Student: The target is a DUF1877 domain-containing protein from Streptomycetaceae: MSLNVDTFIYEANGKWTLLEDPDDDYNKTRAGFESARQKLWGSAAVQALGAHFFPRLDGDNLQVEPGEIDDFLAECGAIRPHLDQLGEVSGYGTEYVTKCFNNIVAASVRAKAEGGGVIVW

The starting antibody Fv is: VH: QVQLVQSGAEVKKPGASVKVSCKASGYTFTSYDMNWVRQATGQGLEWMGWIHPFLGRTGYAQKFQGRVTMTRNTSISTAYMELSSLRSEDTAVYYCARTDDDLEDDDFAYWGQGTTVTVSS VL: QSVLTQPPSVSAAPGQKVTISCSGSSSKVFSLGVSWYQQLPGTAPKLLIYDNDKRPSGIPDRFSGSKSGTSATLGITGLQTGDEADYYCGTALFTDEFYVVFGGGTKLTVL

Computed backbone of the complex, before any changes:
């Protein structure tokens, strides 16, 4: 089963809900094959870039809290210049990695705008 | 042992719709994407789309976009494929298919027995 | 259009070896790995090979797979009359959207 990225917001009662997209399009929420947890996001290459958020996907969901979104976007900025390399070392290719990365960034930008968080799962 | 059991054969007239079911057993239904593949008589295999059974998200092959709807009922571990505006060219055997436990998510290790849909005028 | 091209048929005698080719339209076609399926008459397809050259549990080692450039190959040795079937290659593609594509199929006749 493939990883999905979503934006969520906290309600007043402390529970969170997913922000829905009218399209509900799997191509806009895909964050990688399940194997991307080890081959891509949790890879030695991503960790060598100083990533702290993305490697959580190797073994767990990645939940980025509203207060962490700016730090997570900064980590995305550190990864972005290396997407060709990550495409090569993961074996997925640049186009696949870039699409999944862009879906994660899009959800994170939405989270910042809405005062919410991001979950990759 | 994983099993995918499909609904029985259907005979339809052009312009009608058909809904094929695929009941899964022997595994956690919400942990694996369900795919739909069809095969016209004497022809090859044609991928139609997929559904993420936990989130209910779908991706459709461009050829079927606008005519196909994939759904599921997680309480009975059943996936559905509905094809509308049927034509004689839609006469085929329709299969549900699931990937294996390994993290290579594009290999269909398990197949339903197939559902023959005949569209005749 | 055929993203993946297979010969329409091949034949050989029992005990012999055959290869079935699967040619991609570009070098990127197989980046997510090649699978091979056997379809016996009147039955659902059965996975023989995944990720270019790996066999699922229960598939005998006389079935083999390889990939080079834009071409993938299924090899079958020690042919048996029960191997008479249609054989399909498949792969996942990712451009703007994810999708799965199959070759047109190859009918194997065991003479």
């Amino acid at each position: 089963m493939s990883l999905n990225v979503d934006t969520f917001i906290y309600e007043a009662n402390g529970k969170w809900t997913l922000l829905e997209d009218p399209d509900d399009d799997y191509n806009k929420t895909r964050a990688g094959f399940e194997s991307a947890r080890q081959k891509l996001w949790g890879s030695a290459a991503v960790q060598a870039l100083g990533a702290h958020f993305f490697p959580r996907l190797d073994g767990d969901n990645l939940q980025v809290e509203p207060g962490e979104i700016d730090d997570f976007l900064a980590e995305c900025g550190a990864i972005r210049p290396h997407l060709d390399q990550l495409g090569e070392v993961s074996g997925y290719g640049t186009e696949y990695v870039t699409k999944c990365f862009n879906n994660i960034v899009a959800a994170s930008v939405r989270a910042k705008a809405e005062g919410g968080g991001v979950i990759v799962w | 042992q994983v099993q995918l059991v499909q609904s029985g054969a259907e005979v339809k007239k052009p312009g009608a719709s058909v809904k094929v079911s695929c009941k899964a057993s022997g595994y956690t239904f919400t942990s694996y994407d369900m795919n739909w593949v069809r095969q016209a008589t004497g022809q090859g295999l044609e991928w139609m789309g997929w559904i993420h059974p936990f989130l209910g998200r779908t991706g459709y092959a461009q050829k079927f976009q606008g005519r196909v709807t994939m759904t599921r009922n997680t309480s009975i571990s059943t996936a559905y494929m509905e094809l509308s505006s049927l034509r004689s060219e839609d006469t085929a055997v329709y299969y549900c298919a699931r990937t294996d436990d390994d993290l290579e998510d594009d290999d269909f290790a398990y197949w339903g027995q197939g559902t023959t849909v005949t569209v005749s005028s | 259009q055929s993203v993946l091209t297979q010969p329409p048929s091949v034949s050989a005698a029992p005990g012999q070896k055959v290869t079935i080719s699967c040619s991609g339209s570009s070098s990127k076609v197989f980046s997510l790995g090649v699978s091979w399926y056997q379809q016996l008459p009147g039955t659902a397809p059965k996975l023989l090979i995944y990720d270019n050259d790996k066999r699922p549990s229960g598939i005998p080692d006389r079935f083999s797979g390889s990939k080079s450039g834009t071409s993938a190959t299924l090899g079958i040795t020690g042919l048996q009359t029960g191997d008479e079937a249609d054989y399909y290659c498949g792969t996942a593609l990712f451009t703007d959207e994810f999708y799965v594509v199959f070759g047109g199929g190859t009918k194997l006749t065991v003479l």

Tutor: All the structures and outcomes here come from computation, and none from experiment.

Student: Round one makes HC E104->Q and LC S31->Y, numbering sequentially along the heavy (HC) and light (LC) chains and leaving target residues unprefixed. What happens?

Tutor: HC E104 forms a salt bridge with K39, and LC S31 grazes G91 and Y92. Predicted binding is essentially unchanged, so the starting design stays. The glutamine loses the bridge while the tyrosine rests against G93, effects that may be small or may cancel.

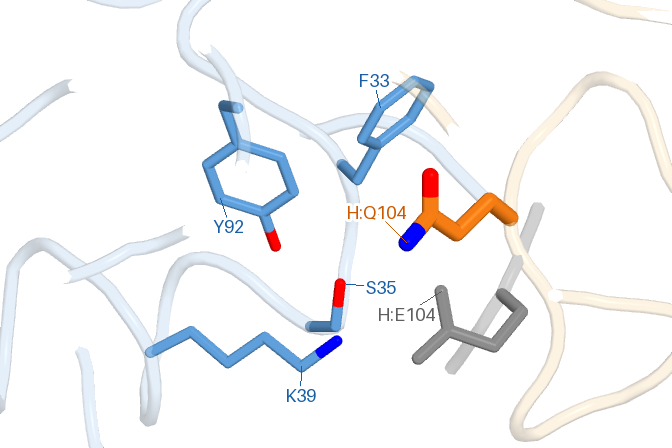
HC E104->Q, with the old side chain gray, the new one orange, and target F33, S35, K39 and Y92 blue. The close-ups each come from a single predicted structure, whose polar contacts are dashed; some don't hold up in repeat predictions, and the text doesn't count them.

Student: What about HC D33->N with HC F54->M?

Tutor: HC D33 lies against M1 and Y26, hydrogen bonding to the latter, and HC F54 meets W121. Predicted binding is reduced. The variant cannot be placed reliably, so its contacts offer no explanation.

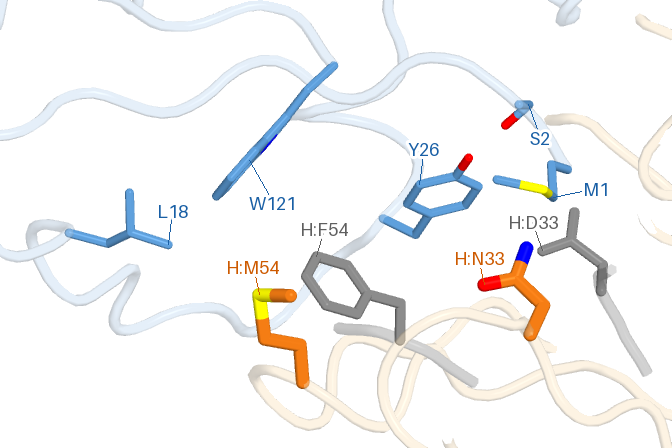
HC D33->N and HC F54->M near target M1, Y26 and W121.

Student: And HC R57->W, HC G59->E and HC L103->D?

Tutor: HC R57 forms salt bridges with D6 and D24, hydrogen bonds to N4 and T29, and contacts Y26. HC G59 brushes Y26, while HC L103 has no lasting contact. The combination is predicted to be severely damaging. No dependable structure emerges, but removing a positive charge and adding negative ones near an acidic patch is a plausible cause.

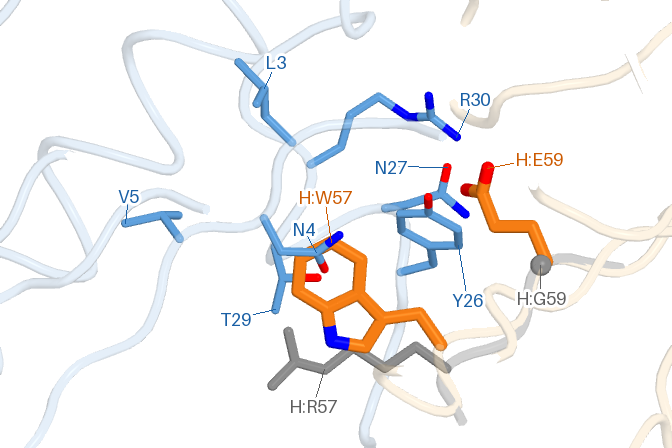
HC R57->W and HC G59->E, overlaid on the earlier design's pose, near target N4, Y26 and T29.

Student: How do LC A92->F and LC E97->S fare?

Tutor: LC A92 makes no consistent contact, and LC E97 leans on N27. Predicted binding is improved, making this the best design so far. LC F92 reaches F33 and Y96, the serine only skims N27, and LC F98 trades F33 for packing against N27, Y96 and K99. The added ring probably fills space beside the target's aromatics, though the edits are not separated here.

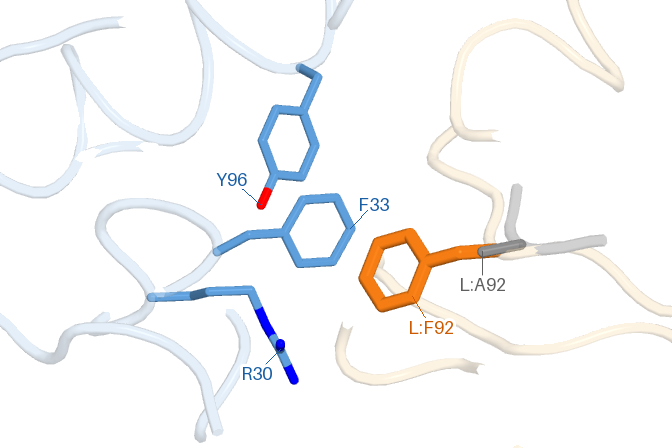
LC A92->F beside target R30, F33 and Y96.

Student: From that design, what do HC F54->E, HC R57->H and LC L32->T do?

Tutor: HC F54 touches W121, HC R57 bonds with N4 and D6, and LC L32 nestles against F33, Y92 and Y96. Predicted binding is greatly reduced. The glutamate leaves W121, the histidine hydrogen bonds to D6 and D24 without a salt bridge, and the threonine keeps only F33. Lost hydrophobic contact and lost charge pairing may both contribute.

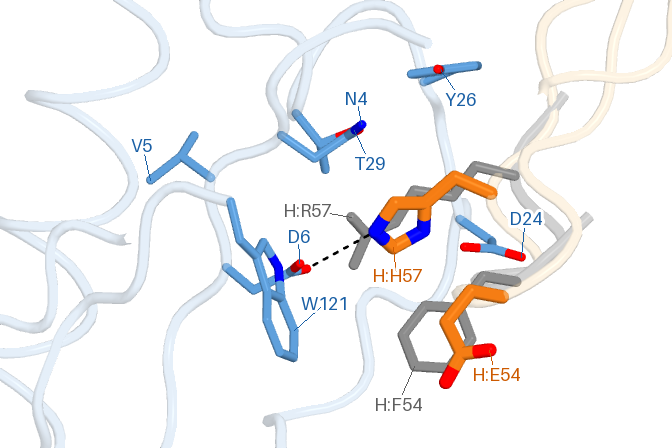
HC R57->H and HC F54->E with target N4, D6, D24 and W121.

Student: Next, HC D33->F, HC E104->L and LC F98->S?

Tutor: HC D33 hydrogen bonds to Y26, and HC E104 now to S35. LC F98 contacts N27, R30, Y96 and K99. Together these edits are predicted to be very damaging. The resulting geometry is uncertain, but one ring may crowd a polar site while removal of another leaves a gap.

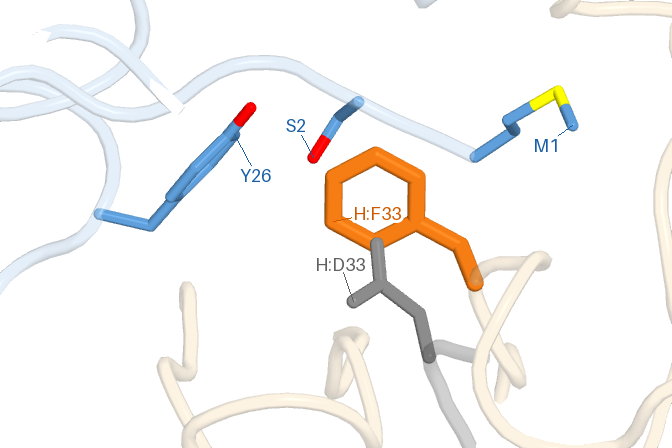
HC D33->F beside target M1, S2 and Y26.

Student: What about HC E104->G and LC F98->Y?

Tutor: Again HC E104 starts on S35, and LC F98 among N27, R30, Y96 and K99. This round reduces predicted binding. The glycine has no stable partner, the tyrosine retains only R30, and HC D101 approaches the similarly charged E34. The extra hydroxyl may fit poorly, or the glycine may let its loop shift.

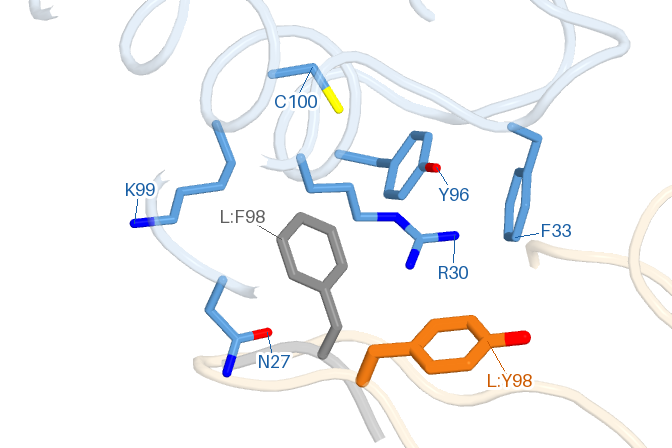
LC F98->Y among target N27, R30, Y96 and K99.

Student: And HC D33->E alone?

Tutor: The aspartate sits against M1 and bonds to Y26. Lengthening it is predicted to be damaging. Glutamate adds hydrogen bonds to S2 and the M1 backbone, plus a salt bridge to R30, but HC H52 loses M1, and HC L55 and HC R57 lose interactions with N4. The longer side chain seems to gain contacts at its neighbors' expense.

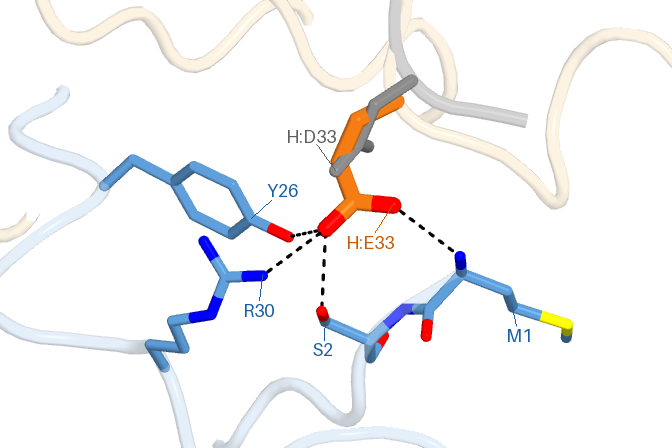
HC D33->E with target M1, S2, Y26 and R30.

Student: What comes of HC W50->F, HC T58->Y and LC F92->M?

Tutor: HC W50 contacts Y26 and R30, HC T58 bonds backbone to backbone with Y26, and LC F92 touches F33 and Y96. Predicted binding is reduced. HC F50 keeps only Y26, LC M92 only F33, and HC Y58 bonds to D23 and D24 instead. HC D33 also loses Y26, suggesting a disturbed fit around that tyrosine.

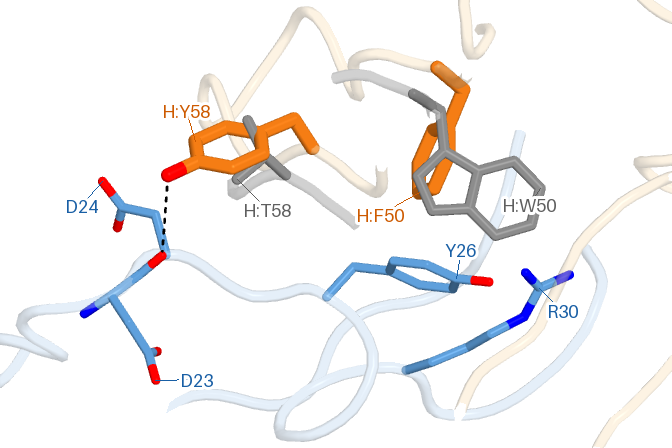
HC T58->Y and HC W50->F near target D23, D24, Y26 and R30.

Student: How about HC H52->M, HC R57->S and LC S31->K?

Tutor: HC H52 touches M1 and Y26 and hydrogen bonds to N4. HC R57 engages N4 and D6, while LC S31 grazes G91 and Y92. Predicted binding is sharply reduced. There is no trustworthy model of the new contacts, though removing partners of N4 and D6 could be responsible.

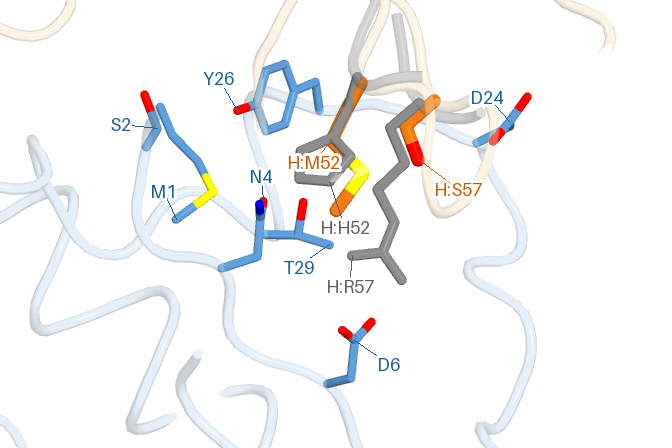
HC R57->S and HC H52->M near target M1, N4, D6 and Y26.

Student: What does HC R57->T do by itself?

Tutor: Besides bonding with N4 and D6, the arginine lies along D24, Y26 and T29. Replacing it is predicted to be highly damaging. Threonine keeps only the packing against D24 and Y26, and HC H52 loses its N4 bond too. This site apparently needs arginine's reach and charge, consistent with the rounds containing tryptophan, histidine and serine there.

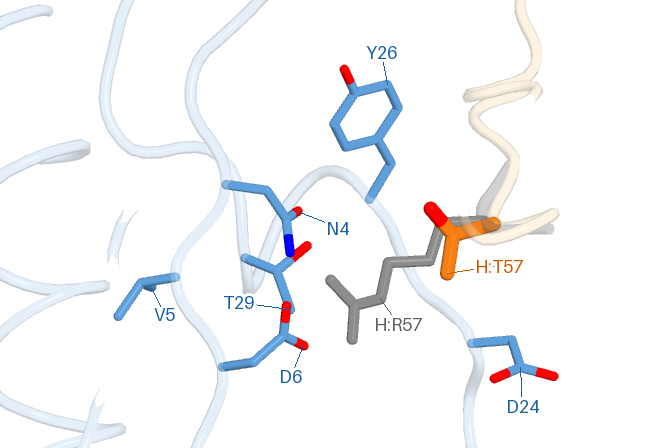
HC R57->T with target N4, D6, D24, Y26 and T29.

Student: And LC F94->S by itself?

Tutor: The phenylalanine rests against E95 and K99. The edit is predicted to be advantageous and joins the best design so far. Serine hydrogen bonds to E95 and contacts Y96 and K99. The backbones of LC T95 and LC D96 gain bonds to E95 and K99 respectively, although LC K28 loses a salt bridge with E95. A small polar residue probably lets the loop settle against this charged helix.

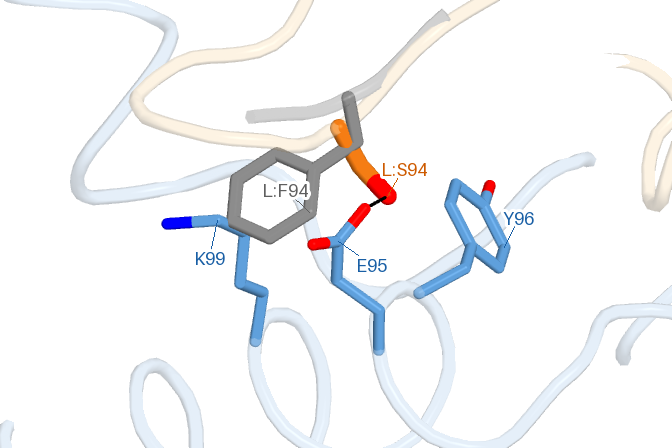
LC F94->S beside target E95, Y96 and K99.

Student: What follows from HC H52->N and LC S97->E?

Tutor: HC H52 contacts M1, N4 and Y26, while LC S97 only brushes N27 and K99. The pair is predicted to be tolerated, with no clear gain, and is not kept. The asparagine hydrogen bonds to Y26 instead of N4, and the restored glutamate bonds to N27. This looks like an exchange of comparable interactions.

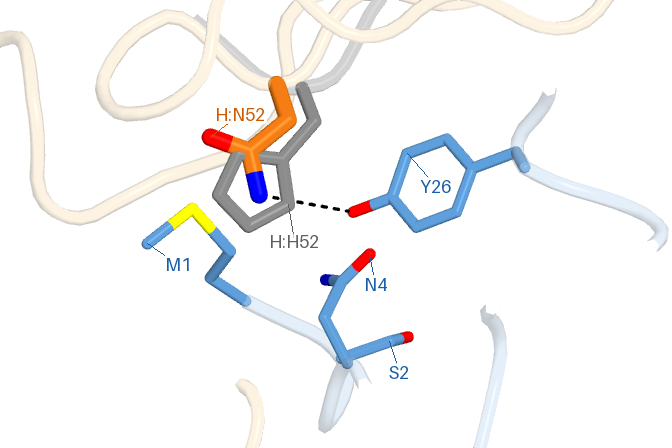
HC H52->N with target M1, S2, N4 and Y26.

Student: And HC W50->L, HC H52->N and HC E104->G together?

Tutor: HC W50 lies against Y26 and R30, HC H52 still bonds to N4, and HC E104 now hardly reaches S35 and K39. Predicted binding is improved, and all three are carried forward. Leucine keeps Y26, asparagine bonds to it, and glycine has no persistent contact. HC D33 gains a bond to the S2 backbone and HC L55 reaches W121, while HC R57 shifts its packing from D24 and Y26 to D25. Smaller side chains may allow a better overall fit, but no single edit can take the credit.

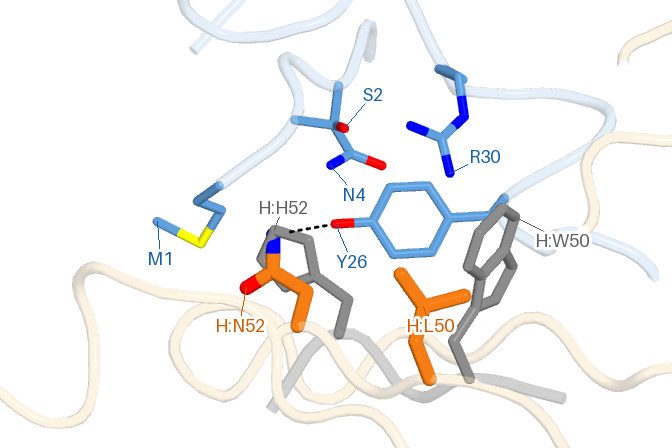
HC H52->N and HC W50->L near target M1, N4, Y26 and R30.

Student: What about HC D33->M and HC L50->Y?

Tutor: HC D33 touches M1 and bonds to S2 and Y26, and HC L50 also meets Y26. Predicted binding is strongly reduced. Methionine merely rests against Y26, tyrosine contacts Y26 and R30, and LC S94 loses its bond to E95. Losing the aspartate's hydrogen bonds is a likely cost, perhaps compounded by added bulk.

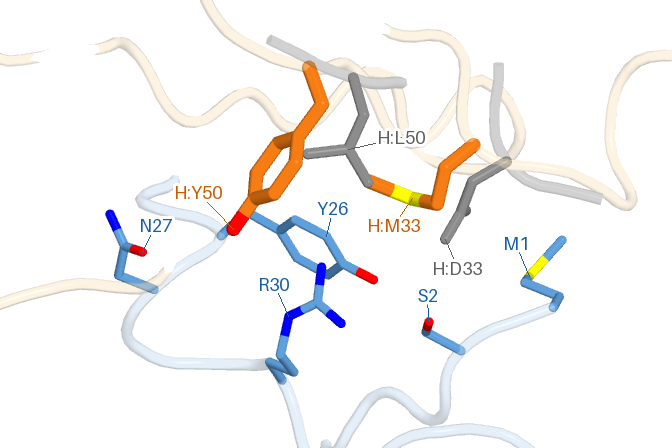
HC D33->M and HC L50->Y near target M1, S2, Y26 and R30.

Student: Which design comes out best overall?

Tutor: The one from round fourteen, carrying HC W50->L, HC H52->N, HC E104->G, LC A92->F, LC F94->S and LC E97->S. Its predicted binding is greatly improved over the start, and its interface is modelled with confidence. Its sequence is: VH: QVQLVQSGAEVKKPGASVKVSCKASGYTFTSYDMNWVRQATGQGLEWMGLINPFLGRTGYAQKFQGRVTMTRNTSISTAYMELSSLRSEDTAVYYCARTDDDLGDDDFAYWGQGTTVTVSS VL: QSVLTQPPSVSAAPGQKVTISCSGSSSKVFSLGVSWYQQLPGTAPKLLIYDNDKRPSGIPDRFSGSKSGTSATLGITGLQTGDEADYYCGTFLSTDSFYVVFGGGTKLTVL

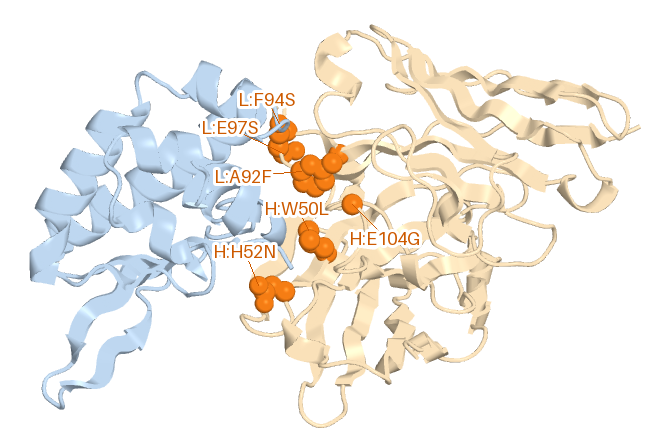
The final complex, with the target pale blue, the binder pale orange, and side chains differing from the start as orange spheres.

Student: So what does this target want from a binder?

Tutor: The predictions most clearly favor arginine at HC 57 to reach N4 and D6, a short aspartate at HC 33 beside M1, S2 and Y26, and a small polar serine at LC 94 facing E95. Combined edits also suggest compact residues around Y26, namely HC L50 and HC N52, and hydrophobic ones elsewhere: HC F54 against W121, LC L32 and LC F92 against F33 and Y96, and LC F98 between R30 and Y96. A salt bridge from HC 104 appears dispensable. The predictions disfavor replacing HC R57, enlarging or neutralizing HC D33, making those hydrophobic positions more polar, and adding contacts that displace existing ones.